Minibinder variants against a Listeriaceae YopX protein domain-containing protein

Target sequence: MEIKVQKKLASGQVRFESDFGTCEGIWNDDEPESNRKYTVEIEIPEDLTAARLAESDEKHCILETTEDALVHIVGQLEDYEEDGFAVLRLEDSIICFNTQYDEQIEALHGKFIEFEVERIHLSKVGI

Starting binder: QNELQKRRFFRLLQTIYRYISYEKGKDPEEKRKFREIRQAIARGDYEKAYELMIQYFPELRDEIEEFRRNQ

A model of the two together, with the target as the first chain:
């Protein structure tokens, strides 16, 4: 995912922009430069349950920090595996995440889904 | 400690998924190989997971080995 780091925040966090919105996340690498573009991988550091996922009515992908300091995510559930491994598609980008396997999540396969998480981690791709 | 180590693999898992999707198509056999790697990670057998990654996706060897060194 291509992002632009807007601002460094406390506790190793950054505020960044992407094609999907303005978001905050924990930066896993050496301190980034403000106003600089990076290619990153997004990590969701928790296993999600079916109760937290819903089919979305949104027409476009979203990755943004809400007023309640949660990360709101909308994308297509491109793949879902028997071990609860999931792949969310945001146009040319993917986010892999883990779930407790559930047939209700399987029923969302191929659809746009939405959920909120407390935080995400960012890692640079390559060096 | 186990959870932290499991989370470190997300970069490699996303790299492998992209490779399968773009270079191999969504071939069920490639997905089975990928599932075997994920299962090794889930049980904490990280040495086996690296061995399987290199065995099944030798084209990614340099990236896998670089990731392993940077732990």
């Amino acid at each position: 995912m291509e992002i632009k780091v807007q601002k460094k925040l406390a506790s190793g966090q950054v505020r960044f922009e992407s094609d999907f919105g303005t978001c905050e996340g924990i930066w896993n690498d050496d301190e980034p430069e403000s106003n600089r573009k990076y290619t990153v991988e997004i990590e969701i550091p928790e296993d999600l349950t079916a109760a937290r996922l819903a089919e979305s009515d949104e027409k476009h992908c979203i990755l943004e920090t809400t007023e309640d300091a949660l990360v709101h995510i909308v994308g297509q559930l491109e793949d879902y595996e028997e071990d609860g491994f999931a792949v969310l598609r945001l146009e040319d980008s993917i986010i892999c995440f883990n779930t407790q396997y559930d047939e209700q999540i399987e029923a969302l396969h191929g659809k746009f889904i939405e959920f909120e998480v407390e935080r995400i981690h960012l890692s640079k791709v390559g060096i | 400690q186990n959870e932290l180590q499991k989370r470190r693999f997300f970069r490699l898992l996303q790299t492998i998924y992209r490779y399968i999707s773009y270079e191999k198509g969504k071939d069920p056999e490639e997905k089975r190989k990928f599932r075997e790697i994920r299962q090794a990670i889930a049980r904490g057998d990280y040495e086996k997971a690296y061995e399987l990654m290199i065995q099944y996706f030798p084209e990614l060897r340099d990236e896998i080995e670089e990731f392993r060194r940077n732990q």

Nothing here is measured in a lab: the structures and the outcomes are all computational predictions.

1. According to the prediction, the Arg7→Leu variant binds better than the starting design. In binder helix 1, Arg7 lies against target Glu43, whereas leucine reaches target Pro45 and His121. Their rings probably suit a compact hydrophobic side chain. Binder Gln14 also gains contact with target Ile94, and this variant becomes the incumbent.

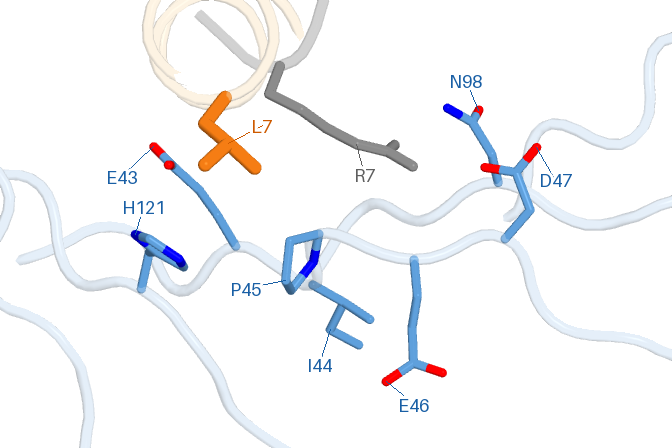
Arg7→Leu near target Glu43, Pro45 and His121, with the old side chain gray, the new one orange and target residues blue. Throughout, dashed lines are the polar contacts of just the one model drawn; the discussion ignores those that don't recur across predictions.

2. Predicted affinity for the Arg11→Asn, Gln14→Tyr, Tyr17→Gln variant drops sharply. Along helix 1, position 11 trades a hydrogen bond to the target's Lys124 backbone for one to Ser123. Tyr14 covers more surface but loses the hydrogen bond to target Glu41, while Gln17 gives up target Glu78 and Asp79. Those polar losses may matter, but the replacements cannot be judged separately.

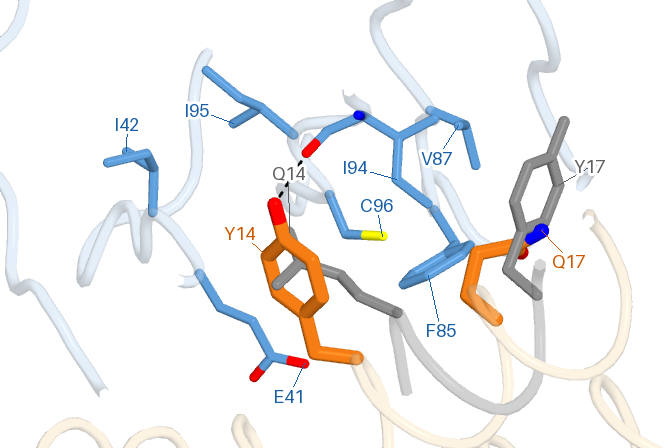
Gln14→Tyr and Tyr17→Gln beside target Glu41, Val87, Ile94 and Cys96.

3. The Arg38→His variant is compared with the incumbent, and its modelled binding is judged far worse. Arg38, in helix 2, forms a salt bridge with target Asp83 and rests against Phe85. Histidine is shorter and mostly neutral, so it probably cannot do both jobs. The variant has no reliable placement on the target.

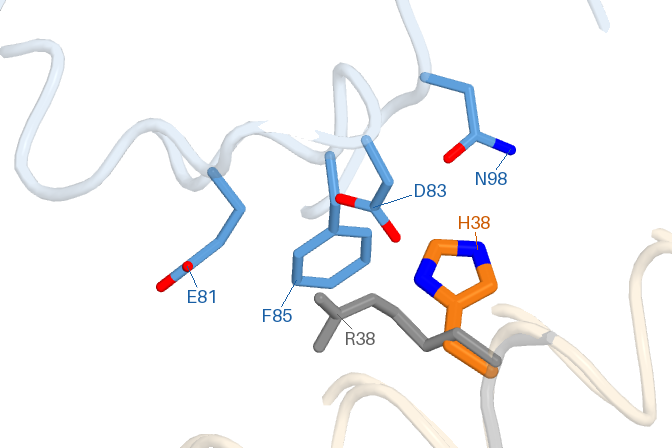
Arg38→His laid onto the earlier design's pose, near target Glu81, Asp83 and Phe85.

4. The Arg8→Asn, Arg35→Asn, Arg38→Glu variant is expected to bind much less tightly than the incumbent. Binder Arg8 and Arg35 only graze the target here, so suspicion falls on reversing the charge opposite target Asp83. Still, all three arginines disappear together from near acidic residues, and the new complex is too uncertain to read.

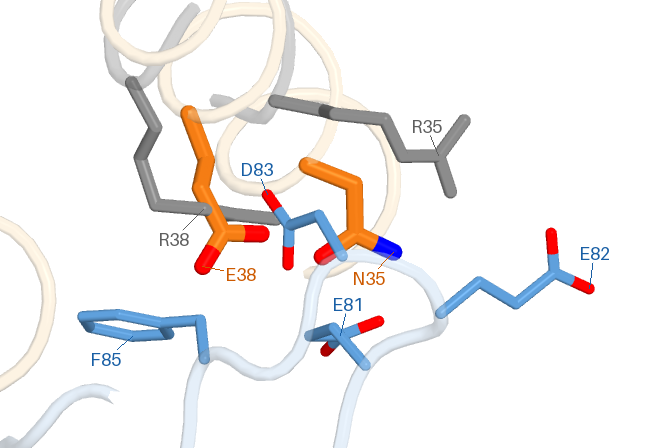
Arg38→Glu and Arg35→Asn near target Glu81, Glu82, Asp83 and Phe85.

5. Gln14→Arg, placed in the incumbent, shifts predicted binding favorably. The helix 1 glutamine hydrogen-bonds to target Glu41 and the Cys96 backbone. Arginine keeps the packing against target Glu41, Ile94 and Cys96 while forming salt bridges with Glu41 and Glu43. A long cationic side chain seems well matched to this mix of acidic and nonpolar surface. Arg14 joins Leu7 in the incumbent.

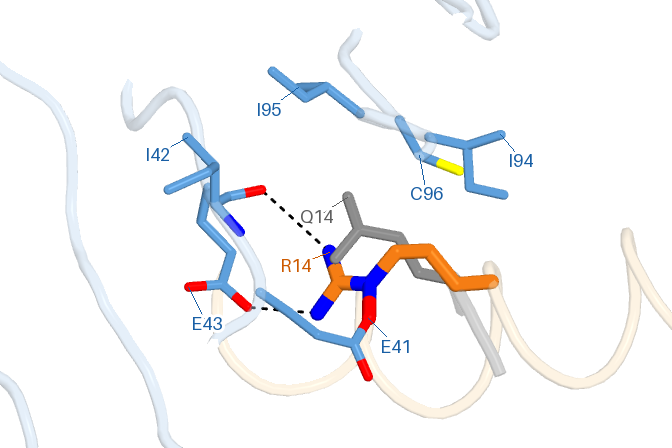
Gln14→Arg beside target Glu41, Glu43, Ile94 and Cys96.

6. The Asn70→Ser variant is predicted to bind about as well as the incumbent. Neither side chain at this helix 4 position holds a lasting contact with the target. Binder Arg11 loses its hydrogen bond to the target's Gly126 backbone, at no evident cost. Asn70 stays.

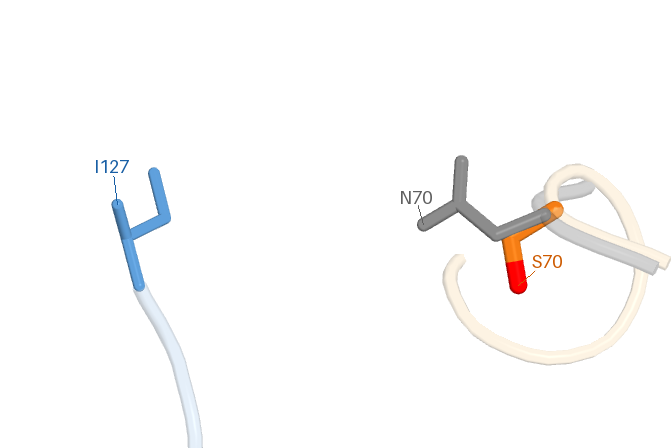
Asn70→Ser with target Ile127.

7. By the prediction, the Asp62→Glu variant binds much like the incumbent. This helix 4 replacement preserves the charge, and neither residue consistently touches the target, which probably explains the indifference. It is not carried forward.

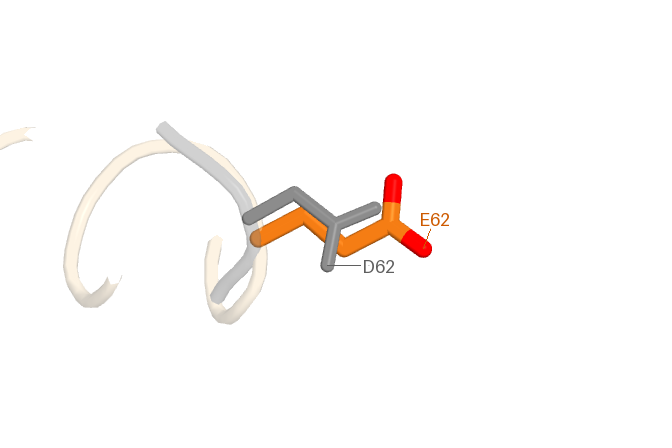
Asp62→Glu, with no target residue close enough to draw.

8. Predicted affinity for the Arg18→Glu variant stays about the same. Position 18, in helix 1, loses its salt bridge with target Glu41 but still leans on Ile94. Binder Arg14 loses its bridge to target Glu43 and its contact with Cys96, while binder Phe10 gains target Asn98. The Arg18 bridge thus looks dispensable, perhaps because Arg14 already pairs with the same glutamate. The incumbent is unchanged.

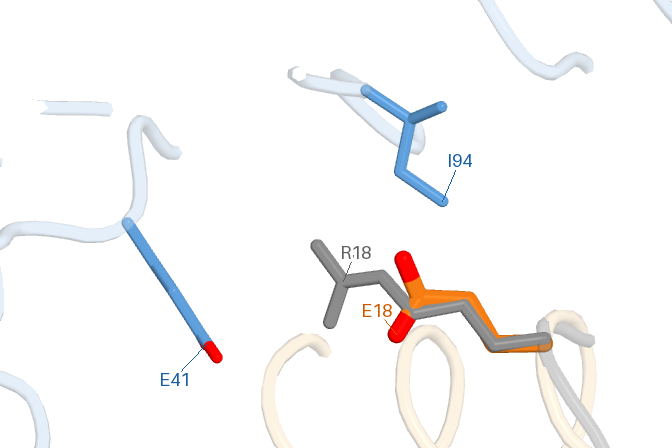
Arg18→Glu beside target Glu41 and Ile94.

9. Set against the incumbent, the Gln5→Arg variant is judged roughly equivalent in computed binding. Neither residue at this early helix 1 position settles against the target, so extra positive charge seems to offer little without a partner. Gln5 remains.

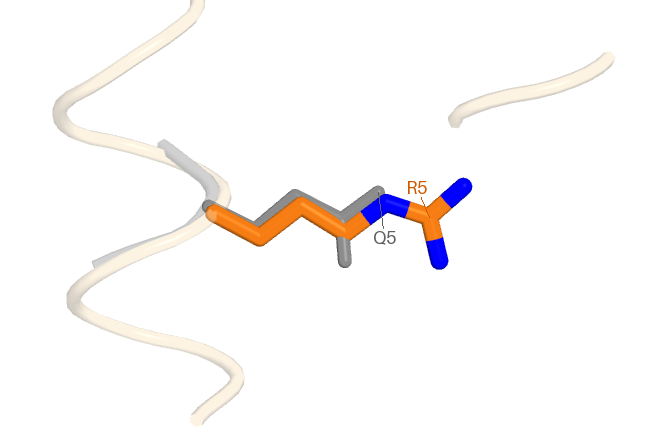
Gln5→Arg, with no target residue near enough to show.

10. The Arg35→Met variant is expected to bind less tightly than the incumbent. From helix 2, methionine still touches target Glu82 but cannot reproduce arginine's salt bridge to it, which suggests that charge matters at this acidic loop. Binder Arg14 also loses its bridge to target Glu43.

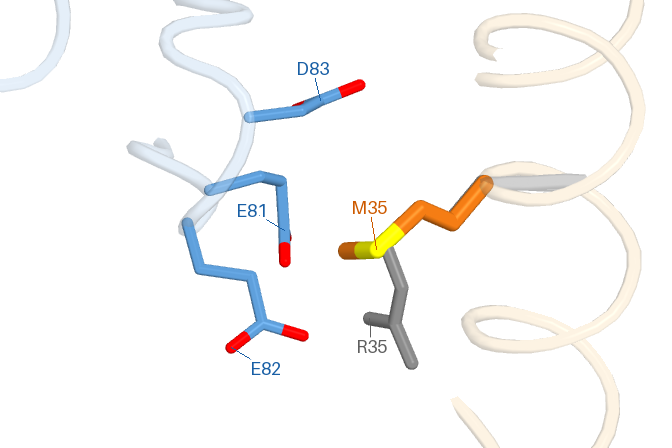
Arg35→Met near target Glu81, Glu82 and Asp83.

11. Leu7→Ala, introduced into the incumbent, shifts predicted binding strongly for the worse. Leucine now spans target Glu43, Pro45 and His121, whereas alanine only brushes Glu43. A methyl group is probably too small to cover this patch.

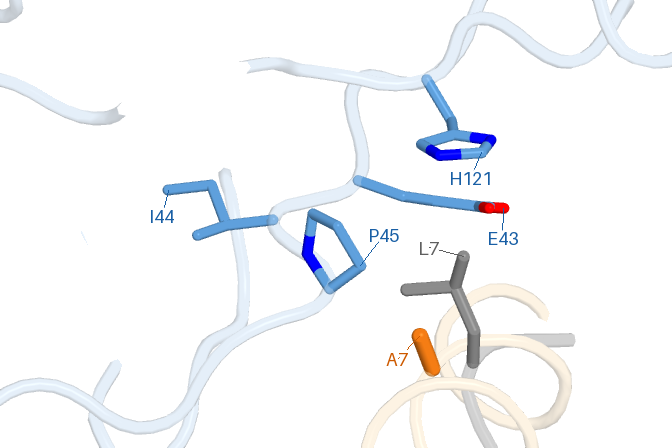
Leu7→Ala facing target Glu43, Pro45 and His121.

12. The Leu7→His variant is predicted to bind worse than the incumbent. Histidine keeps target Pro45 but loses Glu43 and His121. Its bulk may explain why it costs less than alanine, though a flat, polar ring apparently fits less well than leucine's branched hydrocarbon.

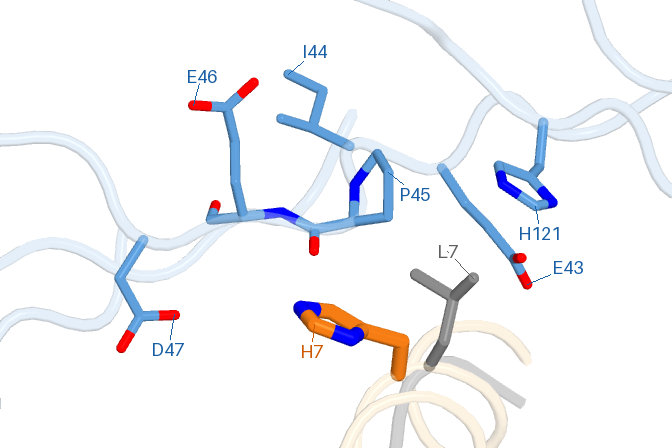
Leu7→His beside target Glu43, Pro45 and His121.

13. According to the prediction, the Arg11→Gln, Leu13→Tyr, Asn70→Phe variant binds far worse than the incumbent. Beforehand, helix 1 uses Arg11 to hydrogen-bond to the target's Gly126 backbone and Leu13 to touch target Phe85, while binder Asn70 has no stable partner. Tyrosine might crowd Phe85, but without a trustworthy bound structure the cause is unresolved.

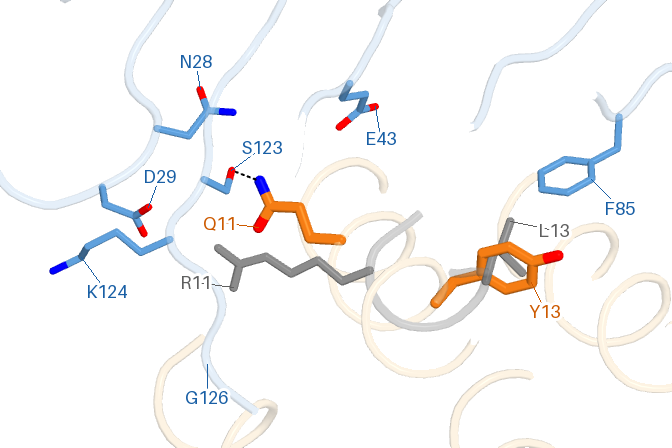
Arg11→Gln and Leu13→Tyr near target Phe85, Lys124 and Gly126.

14. Predicted affinity for the Phe10→Met variant goes down. The helix 1 phenylalanine lies across target Glu43, Cys96 and Phe97. Methionine keeps Cys96 and picks up target Phe85 but leaves the other two. A broad, rigid ring probably covers these strands better than a flexible chain.

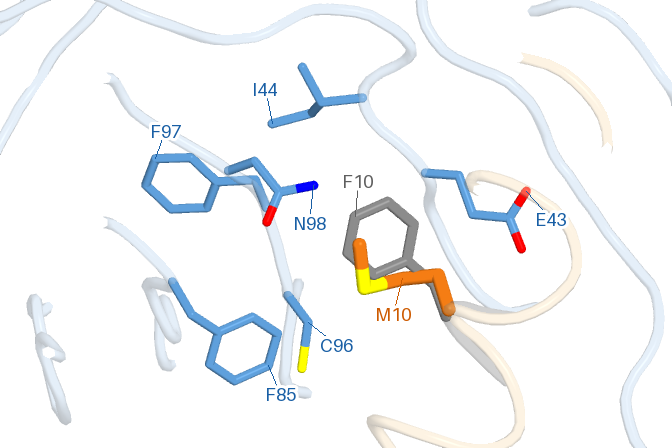
Phe10→Met among target Glu43, Phe85, Cys96 and Phe97.

15. The Arg11→Leu, Tyr17→Asn, Lys31→Arg variant is weighed against the incumbent, and its modelled binding comes out far worse. Binder Tyr17 hydrogen-bonds to target Glu78 and covers Asp79, Val87 and Ile94, a reach asparagine is unlikely to match. Leucine cannot make Arg11's side-chain hydrogen bond, while arginine keeps the charge that Lys31, in helix 2, offers target Asp79 and Glu81. No dependable binding arrangement emerges, and no single replacement can be blamed.

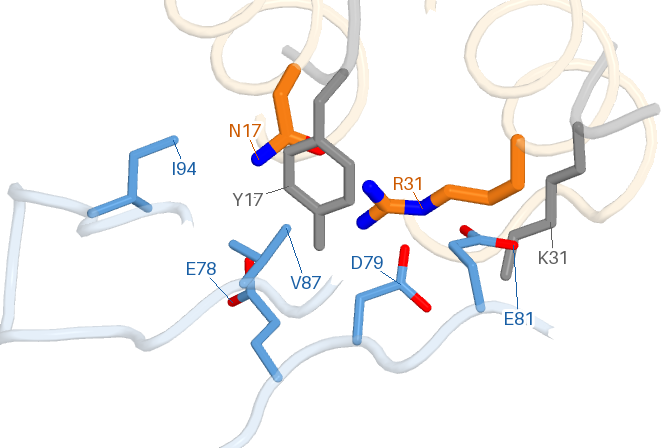
Tyr17→Asn and Lys31→Arg near target Glu78, Asp79, Glu81 and Val87.

16. The Arg18→Glu, Tyr19→His, Ser21→Lys variant is expected to bind more tightly than the incumbent. In helix 1, Glu18 keeps contact with target Ile94, and position 19 has no regular partner before or after. Ser21 has none either, but lysine reaches target Glu78 for a salt bridge, despite the like charge of target Arg89 nearby. Binder Arg8 also gains a hydrogen bond to the target's Asn28 backbone. Since Arg18→Glu alone is neutral, Lys21 is a plausible contributor, though it is not tested alone. All three replacements enter the incumbent.

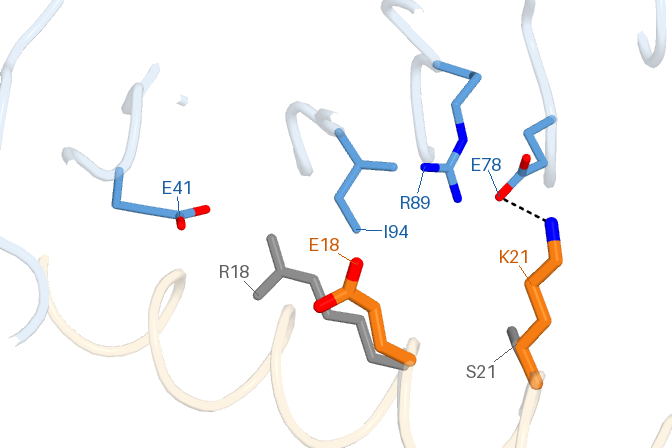
Arg18→Glu and Ser21→Lys beside target Glu41, Glu78, Arg89 and Ile94.

17. Leu7→Gln, Arg8→Leu and Tyr17→Trp, placed together in the incumbent, shift predicted binding sharply downward. Gln7 retains only target Pro45, and Leu8 loses the bond to target Asn28. Trp17 preserves tyrosine's packing but hydrogen-bonds to target Asp79 instead of Glu78. The earlier single replacements make losing Leu7 a likely factor, leaving tryptophan's own effect unknown.

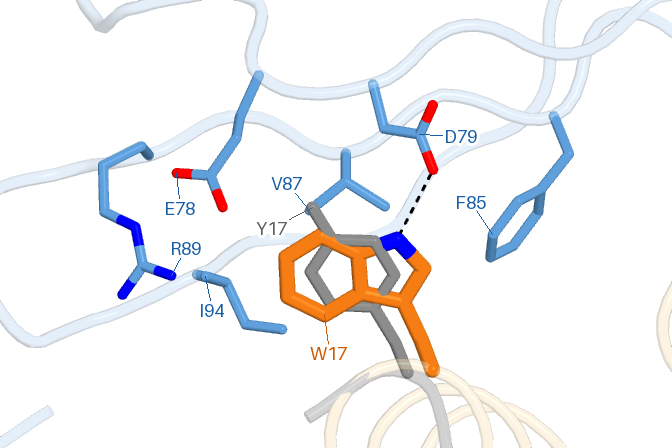
Tyr17→Trp among target Glu78, Asp79, Val87 and Ile94.

The best design overall carries Arg7→Leu, Gln14→Arg, Arg18→Glu, Tyr19→His and Ser21→Lys. It is predicted to bind far better than the start, with a confidently modelled interface.

Final binder: QNELQKLRFFRLLRTIYEHIKYEKGKDPEEKRKFREIRQAIARGDYEKAYELMIQYFPELRDEIEEFRRNQ

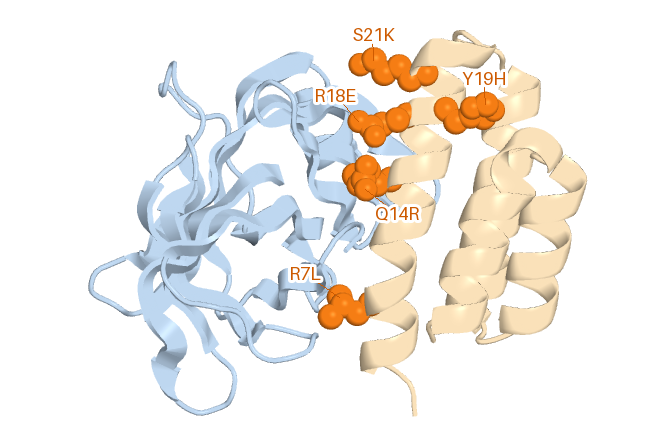
The whole final complex, with the target pale blue, the binder pale orange and side chains that differ from the start as orange spheres.

Against this target, the predictions favor hydrophobic packing from helix 1 together with positive charges placed beside specific acids. The clearest preferences are leucine at binder position 7 over target Pro45 and His121, phenylalanine at 10 over target Cys96 and Phe97, and arginine at 14 beside target Glu41. In helix 2, they favor arginines at 35 and 38, facing target Glu82 and Asp83.

Binder Tyr17 and Lys21 at target Glu78, along with binder Arg8, Arg11, Leu13 and Lys31, also look worth keeping, though their support comes only from contacts and combined replacements. Positions 5, 18, 62 and 70 tolerate the single replacements tried. The predictions argue against a small or polar residue at 7, giving up the ring at 10, and removing the positive charges that face the target's acidic loop.